# Fitting a nanobody to a DUF2171 protein

The starting design is a nanobody that rests two of its loops, CDR2 and CDR3, against a DUF2171 domain-containing protein from Oxalobacteraceae.

Target sequence: MIDYSKGRYIVKTLDGGYIGQIDEDEFVRNGVSLFYRIDGDEFYEAGGRLIGHIKDAVVRTSSGEAKFTIEAE

Starting nanobody: QVQLVESGGGLVQAGGSLRLSCAASGRTDSIYAMGWFRQAPGKEREIVGAILLKIGLIYYADSVRGRVTISRDYAQNTVYLQMNSLKPEDTAVYYCAAGTGKKSSHFVLEGSYSYWGQGTQVTVSS

Predicted structure:
């Protein structure tokens, strides 16, 4: 399992829209603005609501909807 | 020990702007996050936004995003909350809070903050 908090990654929508980046920590930011965070395989809104789980570089909700991809920068 | 003093509250018409200030003193080198919270009458206190001072990241709650900006002045140990396009729903007592010691991913929770200001009233009239 990849520890996405230990590198630099780009988070995107499935159609390639930029969401934000991970830069050597648990936070997903766009510029200085913090939007999401990760904890192991769990992917959260910064405000604490669980969005889903990371599997095979894809964030999926509990219903199975793919929301985001996480790609090496 | 950290002391926090808010200022800048007041009465403003809907659509107006206010800038709140939070001056920190004491052991400010131990602060990892400064948060802004608000409490409207009859409601639970809620986060407005926070700045993670060590890494410079800023969180905004969805209810205010796009209308508020958090900034800081390192020389004065002061954090600001600039509020624009104010609505009557923004009426509340606004609190500054500081989280010290170990970084916490739970910075949206009141329990992550050990030091609190006295609060400043913001009233937005229609």
């Amino acid at each position: 399992m990849i520890d996405y908090s230990k590198g630099r990654y780009i988070v995107k929508t499935l159609d390639g829209g930029y969401i934000g980046q991970i830069d050597e920590d648990e936070f997903v930011r766009n510029g200085v603005s913090l939007f999401y965070r990760i904890d192991g395989d769990e992917f959260y809104e910064a405000g604490g609501r669980l969005i889903g789980h990371i599997k095979d570089a894809v964030v999926r909700t509990s219903s199975g909807e793919a929301k985001f991809t996480i790609e090496a920068e | 020990q950290v002391q926090l003093v808010e200022s800048g509250g007041g009465l403003v018409q809907a659509g107006g702007s206010l800038r709140l200030s939070c001056a920190a003193s004491g052991r400010t080198d131990s602060i990892y996050a400064m948060g802004w919270f608000r409490q409207a009458p009859g409601k639970e206190r809620e986060i407005v936004g926070a700045i993670l001072l060590k890494i410079g990241l800023i969180y905004y709650a969805d209810s205010v995003r796009g209308r508020v900006t958090i900034s800081r002045d390192y020389a004065q140990n002061t954090v600001y909350l600039q509020m624009n396009s104010l609505k009557p729903e923004d009426t509340a007592v606004y609190y500054c809070a500081a989280g010290t010691g170990k970084k916490s991913s739970h910075f949206v929770l009141e329990g992550s903050y050990s030091y609190w200001g006295q609060g400043t009233q913001v009233t937005v009239s229609s």

Residues are numbered sequentially along each chain, without an antibody numbering scheme. In CDR2, Leu52, Ile55 and Leu57 gather around the target's Phe27, Ile58 hydrogen-bonds backbone to backbone with target Val32 and Leu34, and Tyr59 lies against target Ala46 and Gly47. In CDR3, Lys103 and Ser105 make polar contacts with target Glu26, while Phe107 meets target Leu34 and Val108 meets target Gly47. The framework's Arg65 leans on target Phe35.

Every structure and outcome here is computed, and none is measured in a lab. Each design is built from and compared with the current lead, initially the starting nanobody.

## CDR3 and the CDR2 backbone

What do S105G and F107V do together?

Prediction: The pair is harmless, and the lead stays. Gly105 gives up serine's hydrogen bond to target Glu26, Val107 loses the ring's packing on target Leu34, and the binder's Arg65 leaves target Phe35. A new hydrogen bond from binder His106 to target Arg37 may compensate.

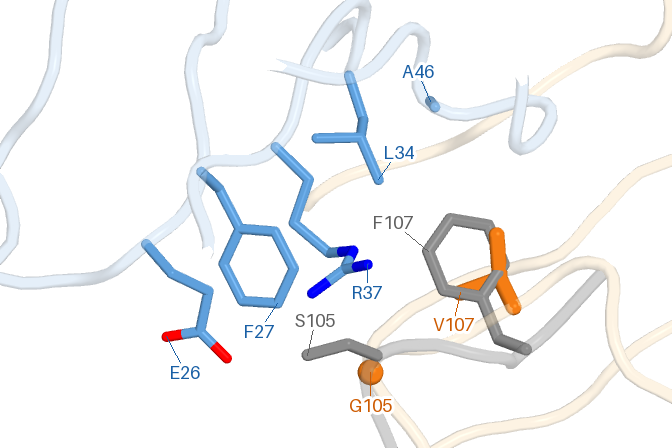
S105G and F107V near target Glu26, Leu34 and Arg37, with old side chains gray, new ones orange and target residues blue. These views use one predicted model apiece and draw its polar contacts as dashes; only those that persist from model to model count as bonds in the text.

How does I58L fare?

Prediction: Computed binding goes down. The backbone hydrogen bonds to target Val32 and Leu34 survive, but binder Ile55 loses target Phe27 and Leu57 loses target Val32, despite some new CDR3 packing. Isoleucine's beta branch favors an extended backbone and may help position these neighbors.

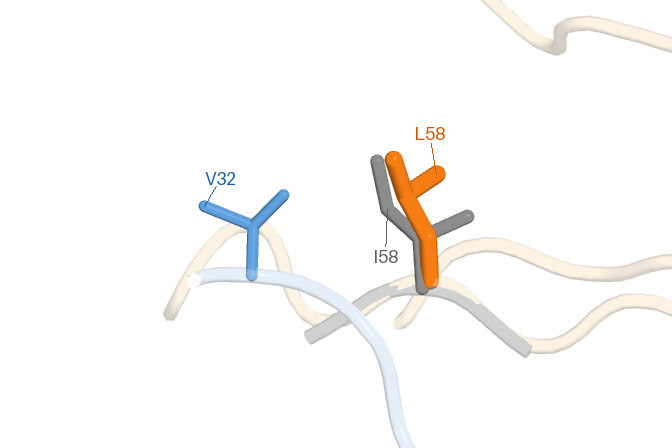
I58L beside target Val32.

What about Y59D with F107E?

Prediction: The pair is very harmful, leaving no reliable bound pose. Acids replace the rings that covered target Ala46, Gly47 and Leu34. Those surfaces offer a carboxylate little in exchange for shedding water, a plausible cost for either replacement.

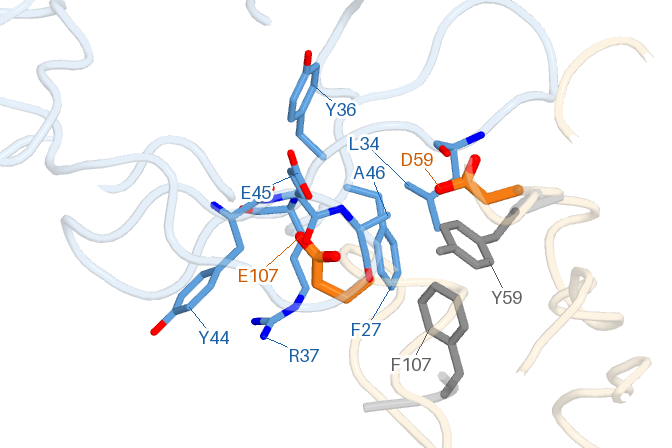
Y59D and F107E overlaid on the lead's pose, near target Leu34, Arg37 and Ala46.

What happens when I58L comes with S105N?

Prediction: Computed affinity decreases sharply. CDR2 loses the same packing as with I58L alone, while Asn105 sits against target Glu26 and Phe27 and makes a backbone hydrogen bond to Glu26. The deeper drop suggests that asparagine adds a cost in this setting.

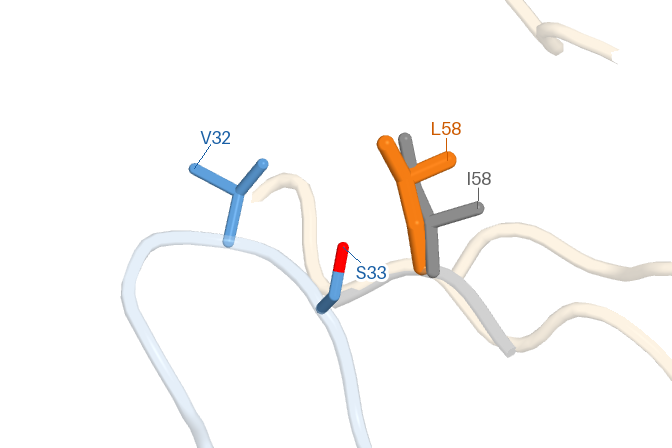
I58L beside target Val32 and Ser33.

## CDR2 and CDR3 around the target's Ala46 loop

How do L52I and Y59G affect the fit?

Prediction: Computed binding falls steeply, and the nanobody has no dependable placement. Glycine removes the side chain that covered target Ala46 and Gly47, while isoleucine reshapes the one facing target Phe27. Either could contribute.

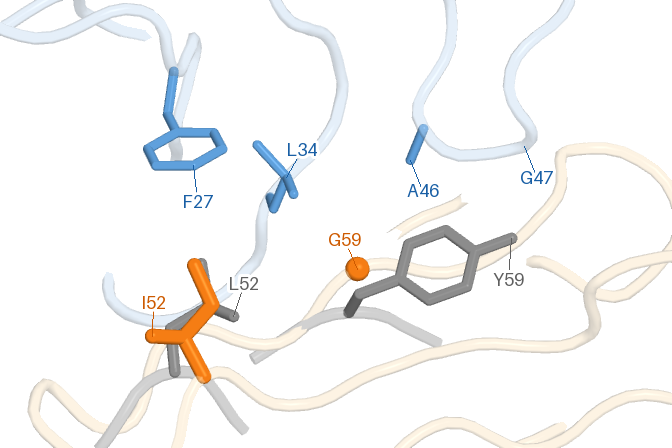
L52I and Y59G with target Phe27, Leu34, Ala46 and Gly47.

What does Y59H do by itself?

Prediction: This design is expected to bind more weakly. Where tyrosine packed on target Ala46 and Gly47, the smaller, more polar histidine only grazes target Leu34 and Ala46. Binder Ile55 and Leu57 also lose contacts, so the ring may help seat the whole loop.

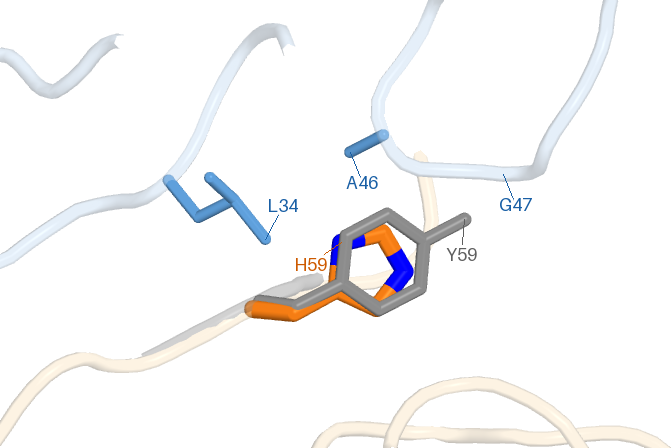
Y59H near target Leu34, Ala46 and Gly47.

And L57Y with Y59R?

Prediction: Modelled affinity decreases greatly, with no trustworthy pose. Leu57 had fitted among target Phe27, Arg29, Val32 and Leu34, where tyrosine may be too bulky. Arginine, meanwhile, brings a flexible, charged chain to a site that held a flat ring.

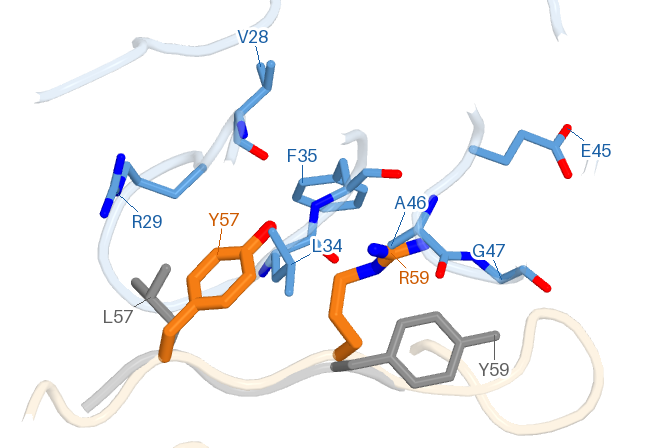
L57Y and Y59R overlaid on the lead's pose, near target Arg29, Leu34 and Ala46.

What follows from H106R and V108F?

Prediction: Computed binding is about level, and the lead is unchanged. Phe108 extends valine's contact with target Gly47 to Gly48, while Arg106 loses histidine's faint touch on target Arg37. The replacements could each be neutral, or could cancel.

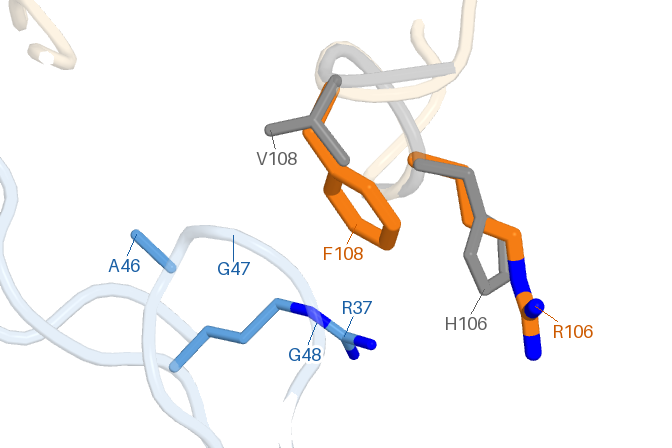
H106R and V108F with target Arg37, Gly47 and Gly48.

How does L52I fare alongside V108L?

Prediction: The combination is harmful. Ile52 still packs on target Phe27, and Leu108 reaches target Ala46 as well as Gly47. These contacts do not explain the decline.

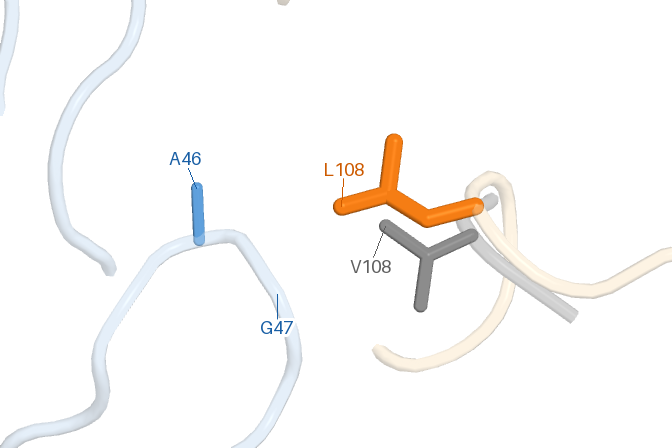
V108L beside target Ala46 and Gly47.

What do G56S and Y59M bring?

Prediction: Much weaker binding is expected, and no convincing pose emerges. Methionine is hydrophobic but lacks tyrosine's rigid face for target Ala46 and Gly47. Serine may also restrict the backbone at Gly56, which had only brushed target Val32.

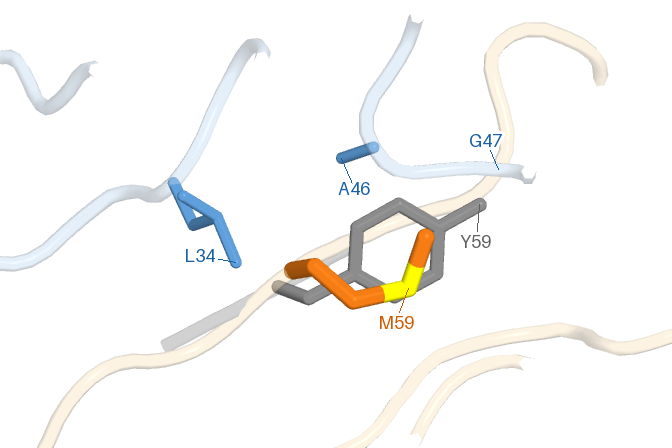
Y59M near target Leu34, Ala46 and Gly47.

## The loops facing Asp25, Val32 and Gly47

What is the effect of I55K with S105G?

Prediction: Computed affinity increases, making this the current lead. Lys55 keeps isoleucine's packing on target Phe27 and adds packing and a salt bridge with target Asp25. Gly105 trades serine's hydrogen bond to target Glu26 for a backbone one to target Arg37. Lysine's greasy stem and charged tip suit neighboring aromatic and acidic residues, though either replacement could drive the gain.

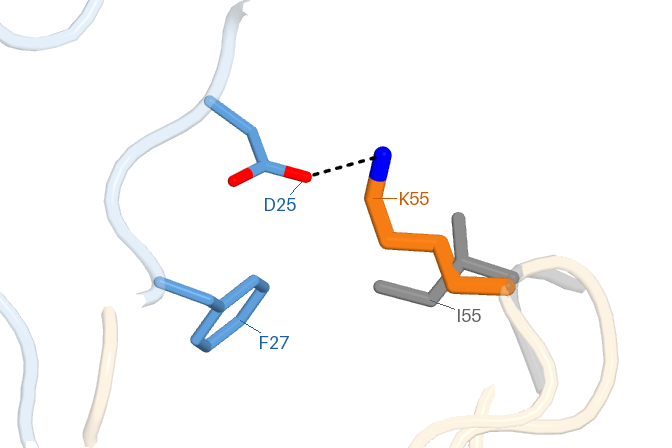
I55K beside target Asp25 and Phe27.

How does Y59H behave in this background?

Prediction: Computed binding drops a long way. Histidine packs on target Ala46 but misses Gly47, again suggesting that it covers this loop less well than tyrosine.

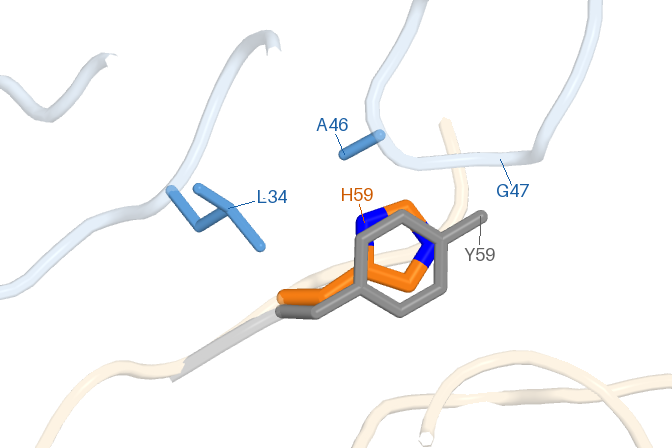
Y59H with target Leu34, Ala46 and Gly47.

What about G56S with V108G?

Prediction: This design is modelled to bind more weakly. Ser56 skims target Val32 much as glycine did, while Gly108 loses valine's packing on target Gly47. That loss may matter, even though binder His106 gains a hydrogen bond to target Arg37 and Phe107 reaches target Ala46.

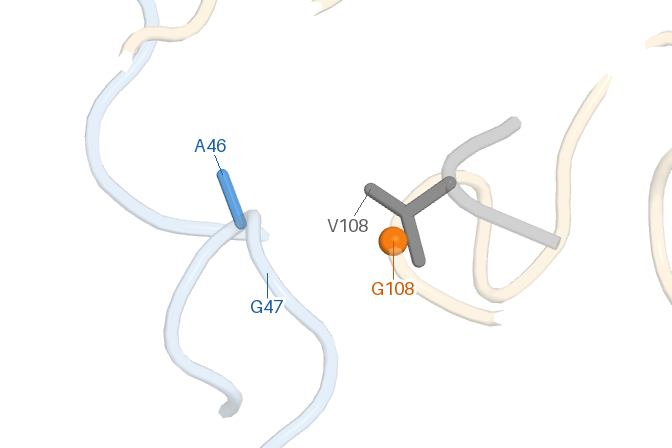
V108G near target Ala46 and Gly47.

How do Y59L and V108L work together?

Prediction: The pair is very harmful. Leu59 keeps target Ala46 but loses Gly47, while Leu108 touches both. The loop remains in contact, so its preference may be for tyrosine's shape over nonpolar bulk alone.

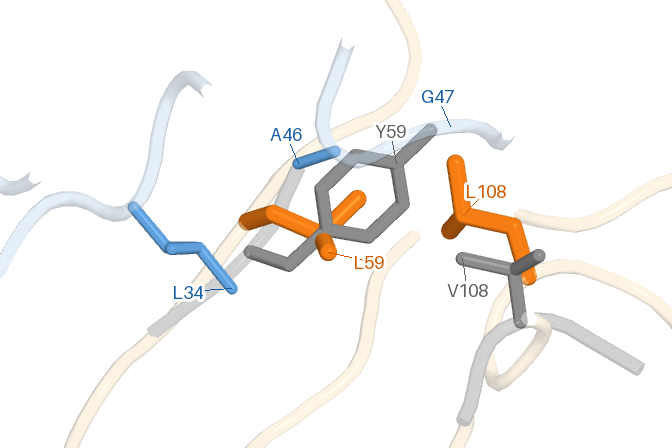
Y59L and V108L with target Leu34, Ala46 and Gly47.

What happens with K55I and G56L?

Prediction: Computed affinity decreases markedly. Ile55 retains target Phe27 but loses the packing and salt bridge with target Asp25. Leu56 makes no more of target Val32 than glycine did, and may strain the loop.

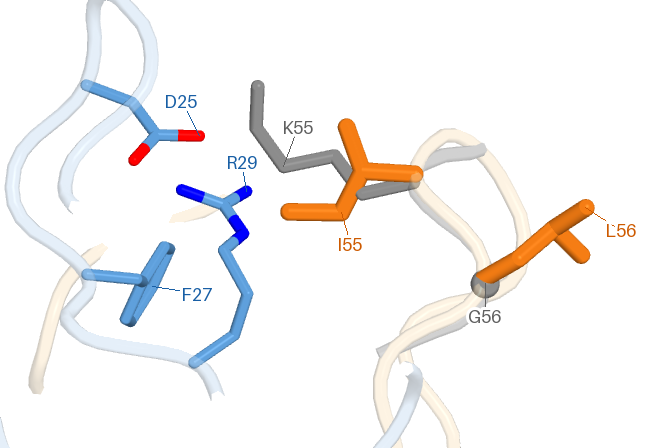
K55I and G56L near target Asp25, Phe27 and Arg29.

## The CDR3 periphery

What does H106R do alone?

Prediction: The replacement is helpful and joins the current lead. Neither histidine nor arginine holds a steady target contact here, but binder Lys102 gains a salt bridge to target Glu26. The benefit may be indirect, through loop shape or added positive charge.

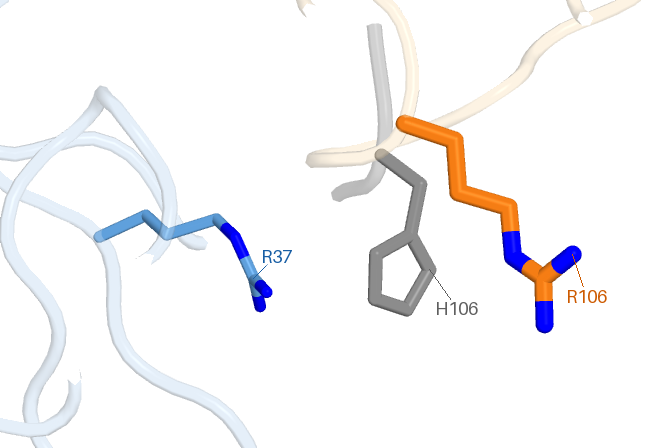
H106R near target Arg37.

What about G99S and L109Y?

Prediction: Computed binding goes up, and both replacements enter the current lead. Position 99 stays off the target, Tyr109 lightly brushes target Gly47 and Gly48 where leucine had no steady contact, and the binder's Lys102 salt bridge disappears. The contacts offer little explanation, though a steadier CDR3 is one possibility.

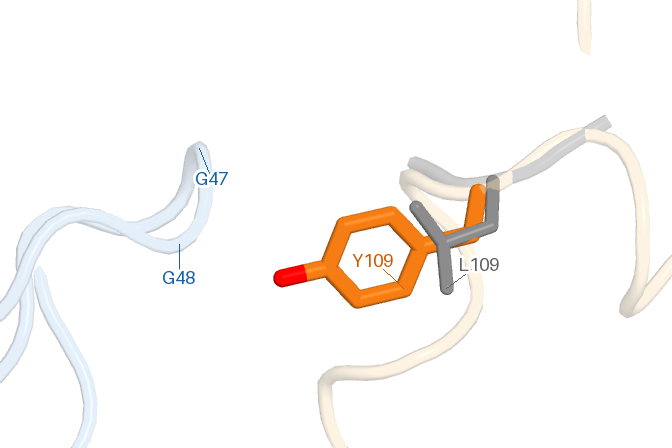
L109Y beside target Gly47 and Gly48.

## CDR2 around the target's Phe27

How does K55F fare?

Prediction: Modelled affinity decreases. Phenylalanine still packs on target Asp25 and Phe27 and avoids lysine's like-charge approach to target Arg29, but cannot form the Asp25 salt bridge. That bridge seems to outweigh both the repulsion and the contacts gained elsewhere, binder Leu57 with target Leu34 and Lys102 with target Glu26.

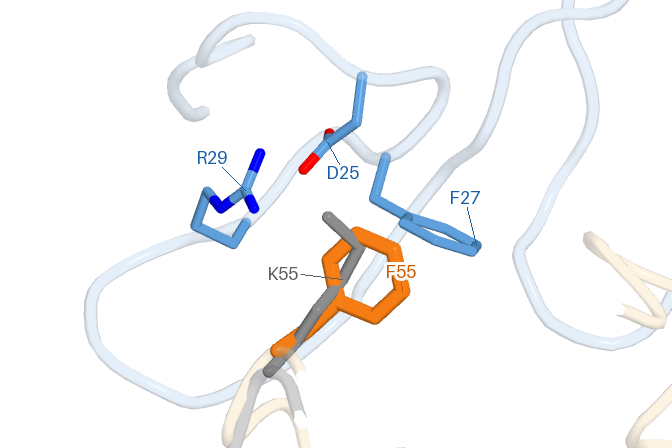
K55F among target Asp25, Phe27 and Arg29.

What do L57M and S104Y do?

Prediction: The design is expected to bind far more weakly. Met57 keeps target Phe27 and Arg29 but swaps Val32 for Leu34. Tyr104 merely packs on target Glu26, where serine made a hydrogen bond. Losing that bond or leucine's branched fit could be responsible.

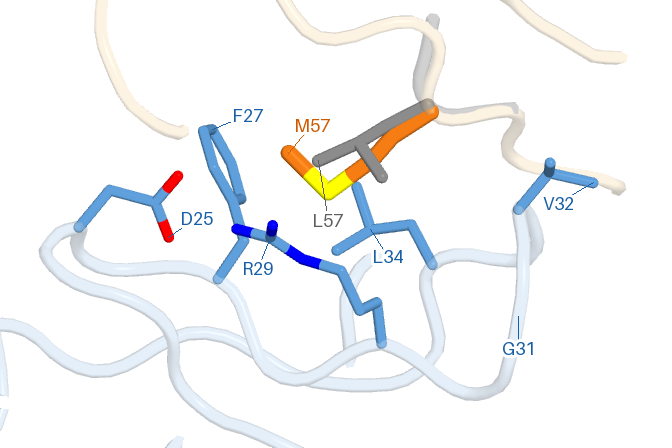
L57M among target Phe27, Arg29, Val32 and Leu34.

## What this target wants

The best design carries I55K, G99S, S105G, H106R and L109Y. It has a confidently modelled interface and is predicted to bind far more tightly than the start.

Final nanobody: QVQLVESGGGLVQAGGSLRLSCAASGRTDSIYAMGWFRQAPGKEREIVGAILLKKGLIYYADSVRGRVTISRDYAQNTVYLQMNSLKPEDTAVYYCAASTGKKSGRFVYEGSYSYWGQGTQVTVSS

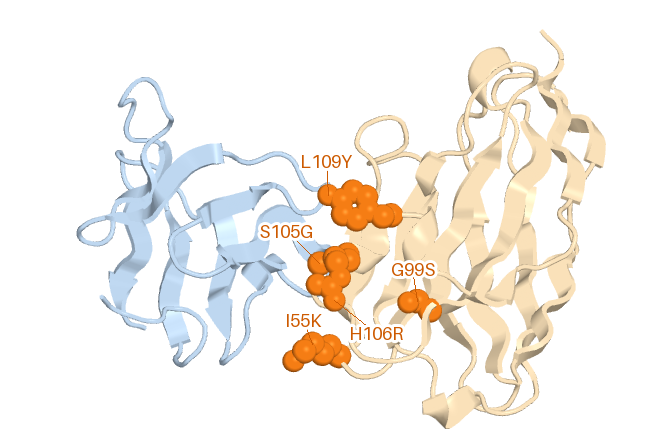
The final complex, with the target pale blue, the binder pale orange and side chains that differ from the start as orange spheres.

The predictions favor a CDR2 with Leu52 and Leu57 around target Phe27, beta-branched Ile58 pairing its backbone with target Val32 and Leu34, and Tyr59 covering target Ala46 and Gly47. Position 55 does best with lysine, which can both pack on target Phe27 and pair with Asp25.

In CDR3, they favor keeping small, polar Ser104 for target Glu26, Phe107 on target Leu34 and a nonpolar side chain such as Val108 on target Gly47, with framework Arg65 against target Phe35. Arg106 helps without a steady contact, while Gly105, Ser99 and Tyr109 are supported only in combination.

Above all, the predictions argue against replacing Tyr59, since every design that does so fares worse. They also disfavor leucine at 58 and phenylalanine at 55. The evidence against changing Leu52, Gly56, Leu57 or Ser104, or putting an acid at 107, is less certain because it comes only from paired replacements.